The target is a putative Se/S carrier protein-like domain-containing protein from Bacillales.

Target sequence: MDEELLIAFDSTQQALRAEMLLEYAGIEIDIFPTPKEITAGCAMSIQFFRGALGEVRKIVEEQSVEIRGIFREMEEGGYALIGEKEGLDE

Starting nanobody, numbered sequentially along the chain: EVQLVESGGGLVQPGGSLTLSCAASGSISSFNMMAWYRQAPGKKRELVAGIVRKGLTEYMDSVKGRFTISRDNAKNSVYLQMNSLRAEDTAVYYCAALRVDRGVERYWGQGTLVTVSS

The two are predicted to dock like this:
Amino acid sequence: MDEELLIAFDSTQQALRAEMLLEYAGIEIDIFPTPKEITAGCAMSIQFFRGALGEVRKIVEEQSVEIRGIFREMEEGGYALIGEKEGLDE
Amino acid sequence: EVQLVESGGGLVQPGGSLTLSCAASGSISSFNMMAWYRQAPGKKRELVAGIVRKGLTEYMDSVKGRFTISRDNAKNSVYLQMNSLRAEDTAVYYCAALRVDRGVERYWGQGTLVTVSS
Repeated sequence: MDEELLIAFDSTQQALRAEMLLEYAGIEIDIFPTPKEITAGCAMSIQFFRGALGEVRKIVEEQSVEIRGIFREMEEGGYALIGEKEGLDE
Repeated sequence: EVQLVESGGGLVQPGGSLTLSCAASGSISSFNMMAWYRQAPGKKRELVAGIVRKGLTEYMDSVKGRFTISRDNAKNSVYLQMNSLRAEDTAVYYCAALRVDRGVERYWGQGTLVTVSS
């Protein structure tokens, strides 16, 4: 099952920039309201499938997109930050 | 319930200029972002330029330096100045507005065709 992950931002400009870059790269994304459980400065978050995590991380790094982090939803509720190396080893 | 109506598209020669306008039926000051997208035949829709509520702008690399997005809140309008047009800029251009509150509200215009051809 392909898990959905969430990128949160502190800046709407960076969220817009990320949307632009990820769509141009052909990555399937949706805009998602930033959950209250995530402390972030922007109400806009980007949702994408875990299968694209490697590509997303590469774009964010190469293009110097400033993000709060990438999160996954936990079974008991709430969101957990994904570690920096998750998705890169594969 | 905001309606967006684009205008200003047309046929233009390479190197030419066009100004696209997007008139909203209501206030645009509450949107997190206003943007221009485009879709060429056989290609995916792509985000061309965006302007956020505080006035900061972003552009796709291929249009940077040639296109300028601007906003006039008093006229509830957003513009796209397109200079140095190229054949690859040929597309239907769509105005979009995004409001994120408890949910996501994204509004689209009907599109305006820009054809760049010699």

All structures here are computational predictions, and the outcomes are calculated from their interfaces rather than measured.

## Trial 1: Positions 52, 56 and 58

With V to T at position 52, L to S at position 56 and E to Y at position 58, the binder is predicted to bind the target far less tightly. These residues lie in its CDR2 loop, facing a target helix. Originally, V52 rests against target T12 and L16, and L56 against target Q13, while E58 hydrogen-bonds to target Q13 and lies along Q13, L16, R17 and M20.

The variant has no reliable predicted placement, so its contacts are unknown, and no single substitution can be blamed. The starting sequence remains the working design.

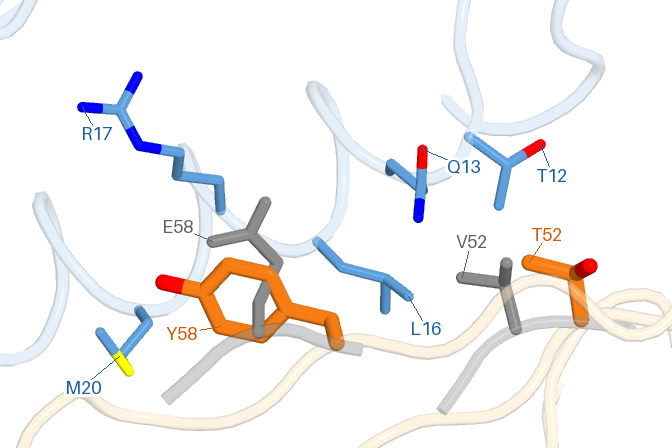
E to Y at position 58 and V to T at position 52, with old side chains gray, new ones orange, and target T12, Q13, L16, R17 and M20 blue. In every panel, a dashed line is a polar contact in that particular model; the text counts only contacts that most of the models share.

## Trial 2: Position 52

The prediction for V to N at position 52 is severely impaired binding. Valine offers a nonpolar surface to target T12 and L16, whereas asparagine's amide is probably costly to bury there without hydrogen-bond partners. The new complex is too uncertain to confirm this, and valine stays.

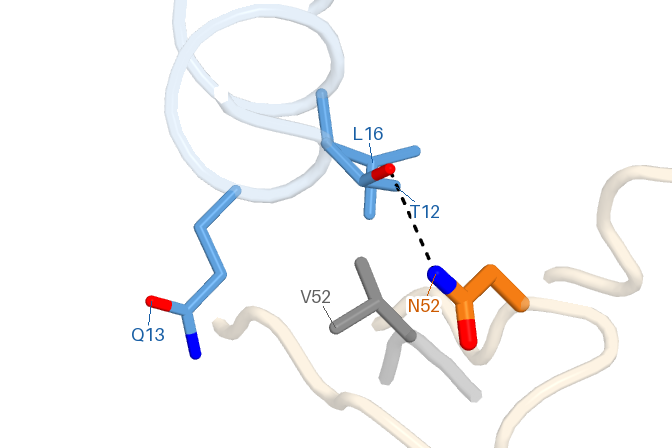
V to N at position 52, beside target T12, Q13 and L16.

## Trial 3: Position 54

With K to G at position 54, computed binding comes out about equal to that of the working design. Neither residue makes lasting contact with the target from this CDR2 position, which may be why removing a long, charged side chain matters so little. The substitution is not kept.

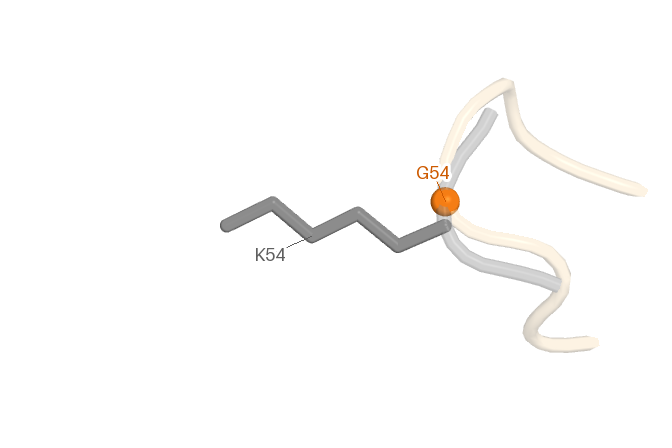
K to G at position 54, with no target residue near enough to draw.

## Trial 4: Position 52

As far as predicted binding goes, V to H at position 52 is strongly detrimental. Histidine brings a larger, polar ring to the spot where valine meets target T12 and L16, and no dependable bound arrangement emerges. Together with the asparagine result, this suggests that the site prefers a compact, nonpolar side chain. V52 is retained.

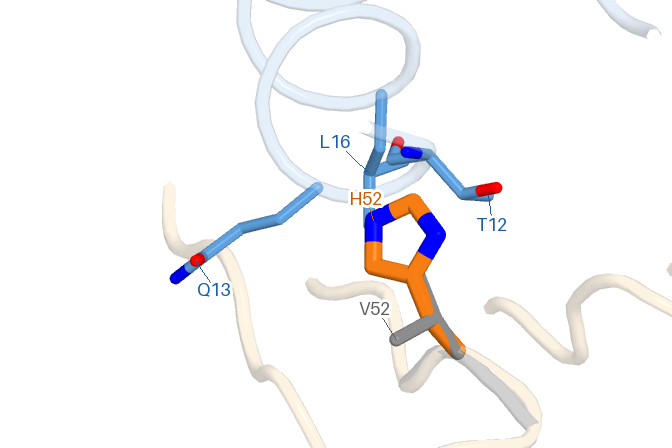
V to H at position 52, overlaid on the earlier design's pose near target T12, Q13 and L16.

## Trial 5: Position 104

With V to I at position 104, the modelled binder appears to hold the target much less tightly. V104, in the CDR3 loop, sits against I31, F32 and P33 on a target strand. Isoleucine is only one carbon larger, so the fit may leave little spare room, though the variant cannot be placed well enough to show a clash. Even a conservative substitution can be costly, and this one is dropped.

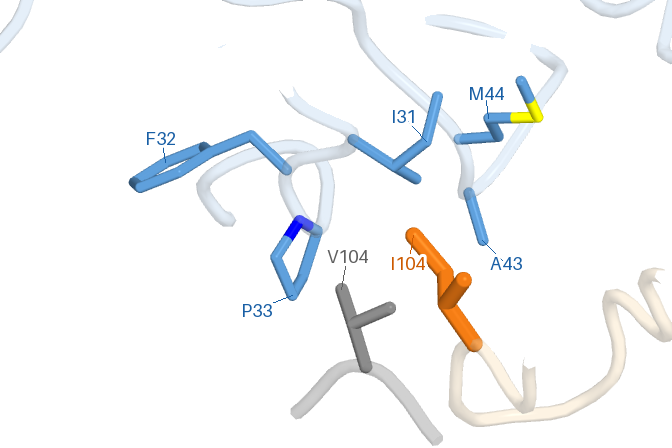
V to I at position 104, with target I31, F32, P33, A43 and M44.

## Trial 6: Position 58

For E to D at position 58, the model gives impaired binding. Aspartate keeps the negative charge on a shorter side chain. The variant's contacts are uncertain, but glutamate's length is plausibly needed to hydrogen-bond to target Q13 while lying along L16, R17 and M20. The working design keeps E58.

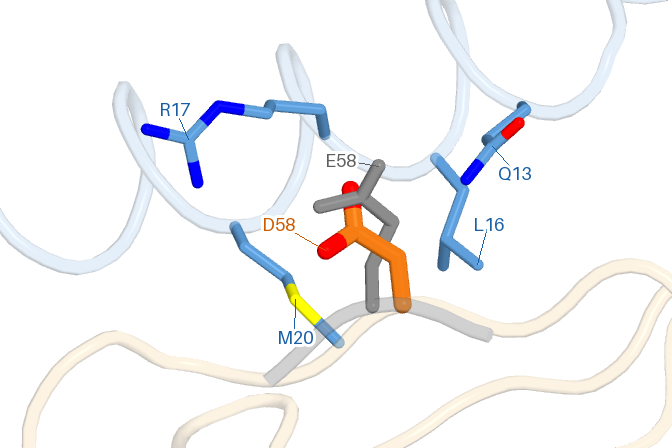
E to D at position 58, facing target Q13, L16, R17 and M20.

## Trial 7: Position 57

With T to S at position 57, predicted binding is roughly level with the working design. Both residues only graze target Q13 from CDR2, so threonine's extra methyl group seems to contribute little. Binder M60 loses its contact with target Y24 at no evident cost. T57 stays.

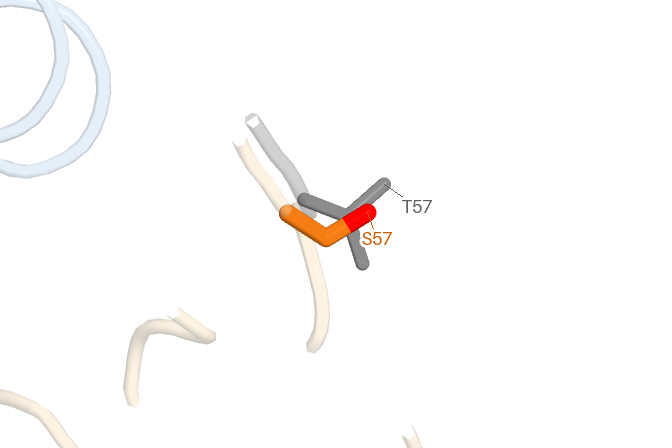
T to S at position 57, with no target residue close enough to be shown.

## Trial 8: Position 33

For binding the target, M to Y at position 33 is predicted to be highly detrimental. This CDR1 methionine leans on target L16. Its flexible chain can bend into spaces that may exclude a rigid aromatic ring, although the tyrosine variant yields no trustworthy geometry to check. It is set aside.

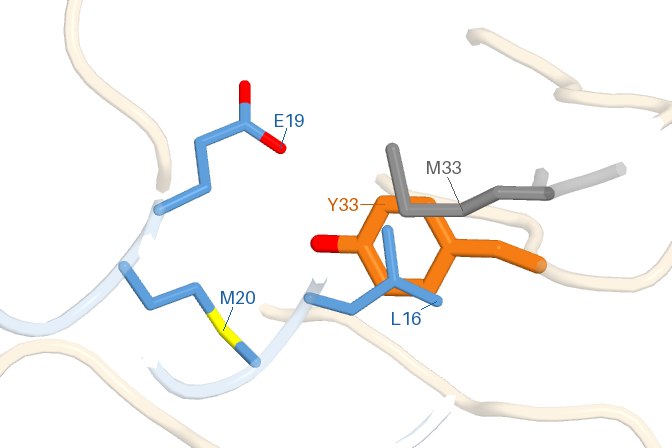
M to Y at position 33, near target L16, E19 and M20.

## Trial 9: Position 56

With L to G at position 56, the binder is expected to bind more tightly. Leucine lies against target Q13, which glycine scarcely reaches. Binder V52 now contacts Q13 as well, while binder M60 loses contact with target Y24.

Having no side chain and an unusually flexible backbone, glycine may let CDR2 settle more comfortably against the helix. This variant becomes the working design.

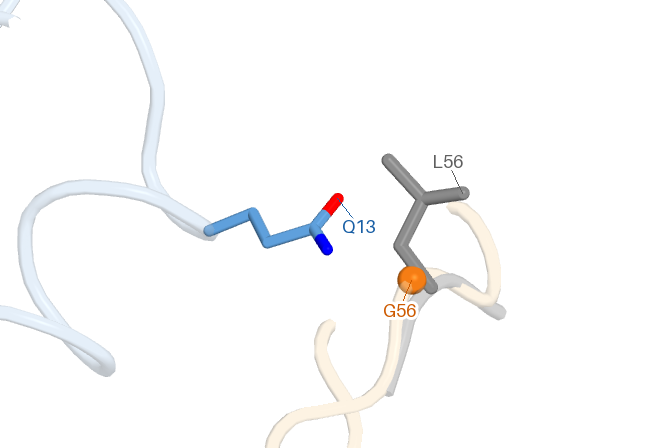
L to G at position 56, beside target Q13.

## Trial 10: Position 100

Modelling V to W at position 100 gives greatly impaired binding. This CDR3 valine nestles among target P33, A43 and M44. Tryptophan is also hydrophobic, but its double ring is probably too large for the space. The variant finds no convincing placement and is discarded.

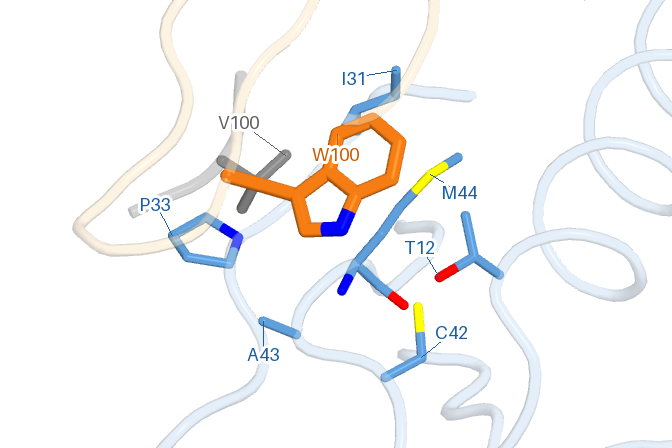
V to W at position 100, with target T12, I31, P33, C42, A43 and M44.

## Trial 11: Position 100

With V to L at position 100, computed binding comes out weaker than for the working design. Leucine still reaches target A43 and M44 but loses P33. Gains elsewhere do not compensate: binder L47 meets target L16, and binder E58 adds a salt bridge to target R17 and contact with M20.

Both larger replacements suggest that shape matters here as well as hydrophobicity. V100 remains.

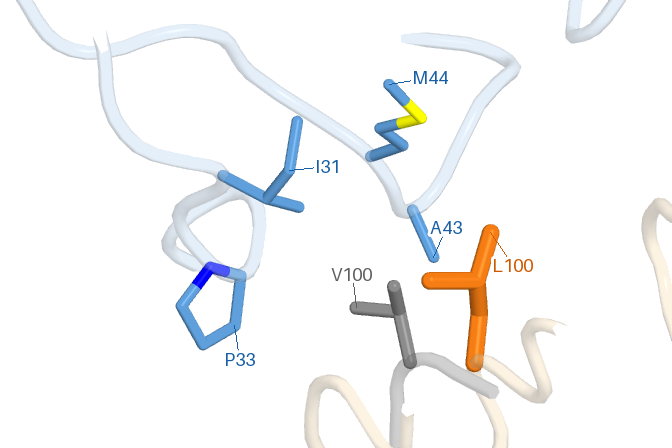
V to L at position 100, among target I31, P33, A43 and M44.

## Trial 12: Position 58

In terms of predicted binding, E to L at position 58 is very detrimental. In the working design, glutamate hydrogen-bonds to target Q13 and rests along Q13, L16 and R17. Leucine's side chain can neither form that bond nor complement the positive charge of R17. Its placement is unresolved, but alongside the aspartate result, the loss suggests that both reach and polarity matter. E58 stays.

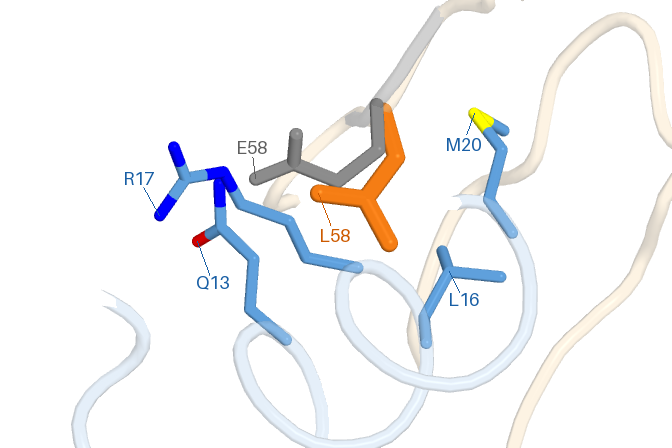
E to L at position 58, overlaid on the earlier design's pose with target Q13, L16, R17 and M20.

## Trial 13: Position 103

With G to T at position 103, the binder appears in the prediction to bind more tightly. Both residues merely brush target P33, so the contacts do not explain the gain. One possibility is that threonine restricts the CDR3 backbone and steadies neighbouring V104. T103 joins G56 in the working design.

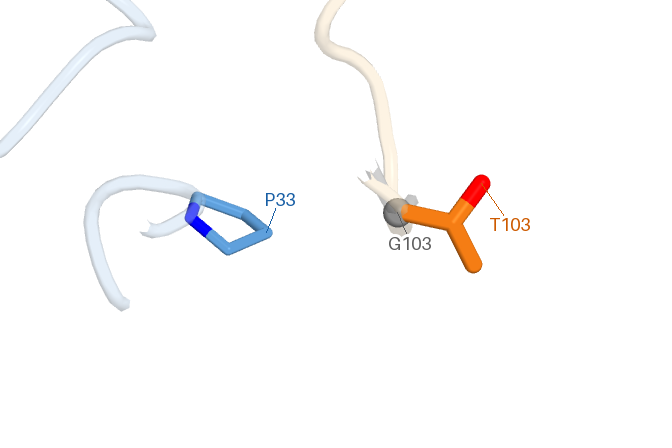
G to T at position 103, near target P33.

## Trial 14: Position 32

The model's result for N to D at position 32 is essentially unaltered binding. This CDR1 asparagine skims target T12 and M44, while aspartate skims only T12, and binder L98 loses a contact with target I31. The added charge seems tolerated at this edge of the interface, but is not carried forward.

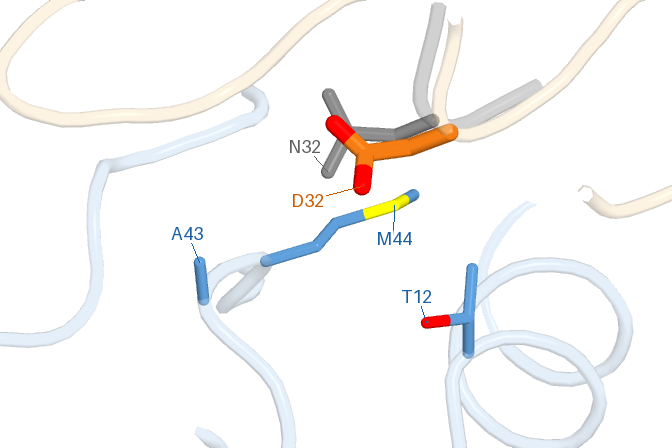
N to D at position 32, with target T12, A43 and M44.

## Trial 15: Positions 33, 53 and 101

With M to V at position 33, R to S at position 53 and D to S at position 101, predicted binding comes out stronger than for the working design. V33 preserves the contact with target L16. Position 53, in CDR2, has no persistent target contact before or after, and position 101, in CDR3, stays at the fringe of target P33. Binder L47 loses contact with target E19.

A compact valine may suit target L16, or removing the charged side chains may help the loops, but the trial cannot separate these effects. All three substitutions enter the working design.

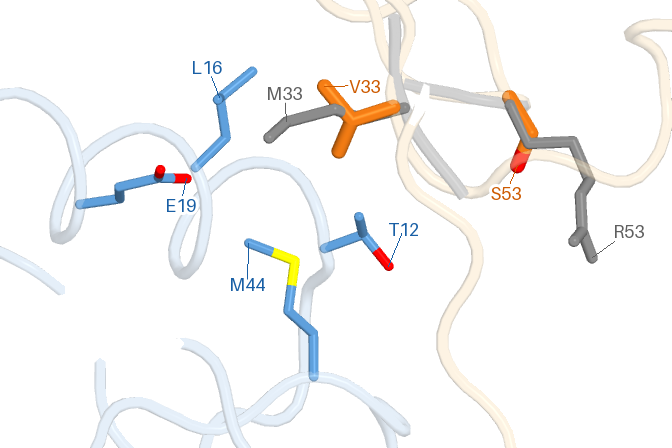
M to V at position 33 and R to S at position 53, with target T12, L16, E19 and M44.

## Trial 16: Position 59

As far as modelled binding goes, Y to N at position 59 is neutral. Either residue makes only glancing contact with target M20 from CDR2, so the aromatic ring appears dispensable. Binder L47 regains contact with target E19 without clear benefit. Y59 is retained.

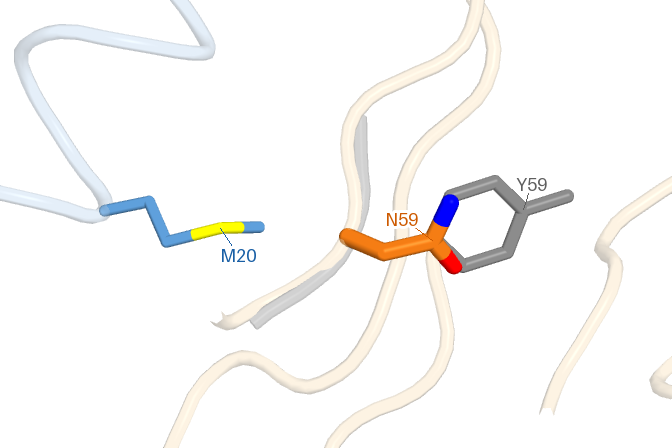
Y to N at position 59, beside target M20.

## Trial 17: Positions 52, 98 and 101

With V to N at position 52, L to V at position 98 and S to V at position 101, the binder is predicted to bind far less tightly. Beforehand, V52 contacts target T12, Q13 and L16, while in CDR3, L98 rests on target M44 and S101 grazes target P33. The new contacts cannot be read reliably.

Asparagine at position 52 is damaging alone in trial 2 and could account for this loss, leaving the other substitutions' effects unknown. None is kept.

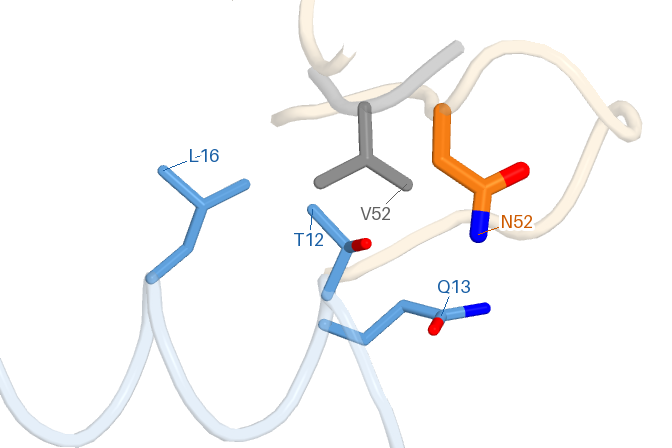
V to N at position 52, facing target T12, Q13 and L16.

## Trial 18: Position 59

The prediction for Y to M at position 59 is practically unchanged binding. Methionine, like tyrosine, only just reaches target M20. Aromatic, polar and flexible nonpolar residues all fare similarly here, suggesting that this side chain contributes little. The working design is unchanged.

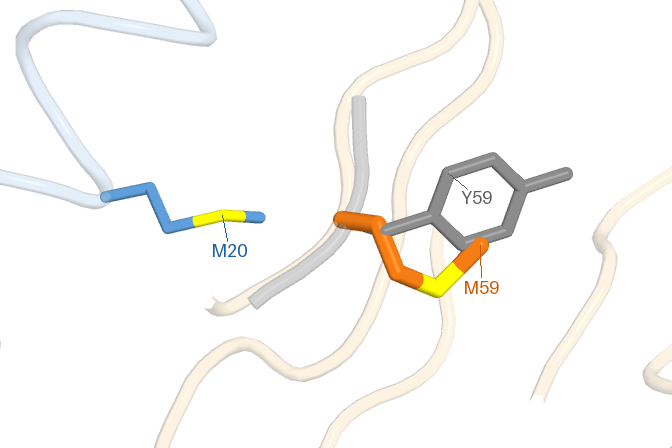
Y to M at position 59, near target M20.

## Trial 19: Positions 56, 59 and 101

With G to P at position 56, Y to F at position 59 and S to N at position 101, computed binding is weaker than for the working design. Proline makes fuller contact with target Q13 than glycine does, while positions 59 and 101 remain marginal to target M20 and P33, respectively. Binder L47 gains contact with target E19 and binder M60 with target M20, but binder V100 loses target M44.

Proline's rigid backbone or the lost V100 contact could be responsible, though neither is isolated. The substitutions are not adopted.

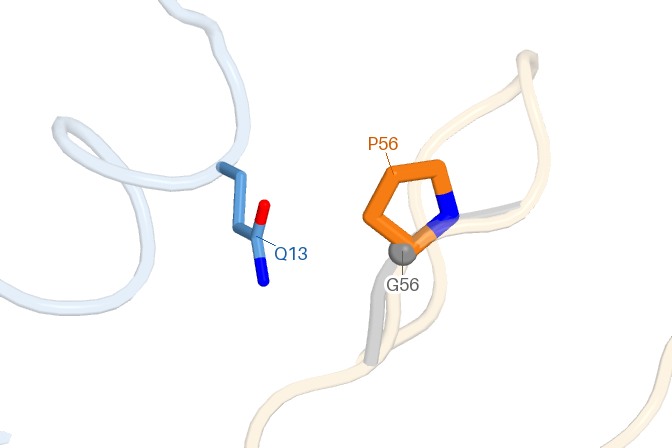
G to P at position 56, beside target Q13.

## The resulting design and what the target favors

The best design overall comes from trial 15 and carries V33, S53, G56, S101 and T103. It is predicted to bind far better than the starting nanobody, with moderate confidence in its modelled interface.

Final sequence: EVQLVESGGGLVQPGGSLTLSCAASGSISSFNVMAWYRQAPGKKRELVAGIVSKGGTEYMDSVKGRFTISRDNAKNSVYLQMNSLRAEDTAVYYCAALRVSRTVERYWGQGTLVTVSS

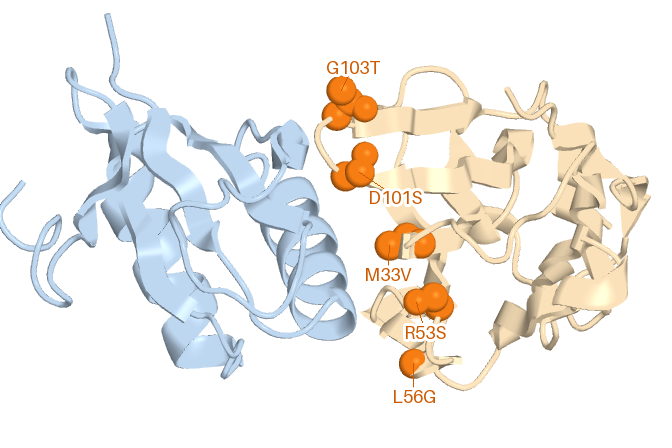
The final complex, with the target pale blue, the binder pale orange and side chains that differ from the start as orange spheres.

Against the target helix, the predictions favor compact, nonpolar valine at binder position 52 and a nonpolar residue such as valine or methionine at 33, both meeting target L16. Position 58 favors glutamate, apparently for its length and its hydrogen bond to target Q13. Around target P33, valine is preferred at binder positions 100 and 104.

Other contacts complete the final model, although no trial tests them in isolation. Target E19 receives a hydrogen bond from binder Y37 and a salt bridge from binder R106. Binder L47, M60 and L98 lie against target M20, Y24 and M44, respectively, and backbone hydrogen bonds link binder L47 to target Y24 and binder T57 to target Q13.

At the margins, the predictions favor glycine at 56 and threonine at 103, with the serines at 53 and 101 supported only in combination with V33. Positions 32, 54, 57 and 59 tolerate the single substitutions tried. The choices they disfavor are polar residues at 52, tyrosine at 33, a shorter or nonpolar side chain at 58, and added bulk at 100 or 104.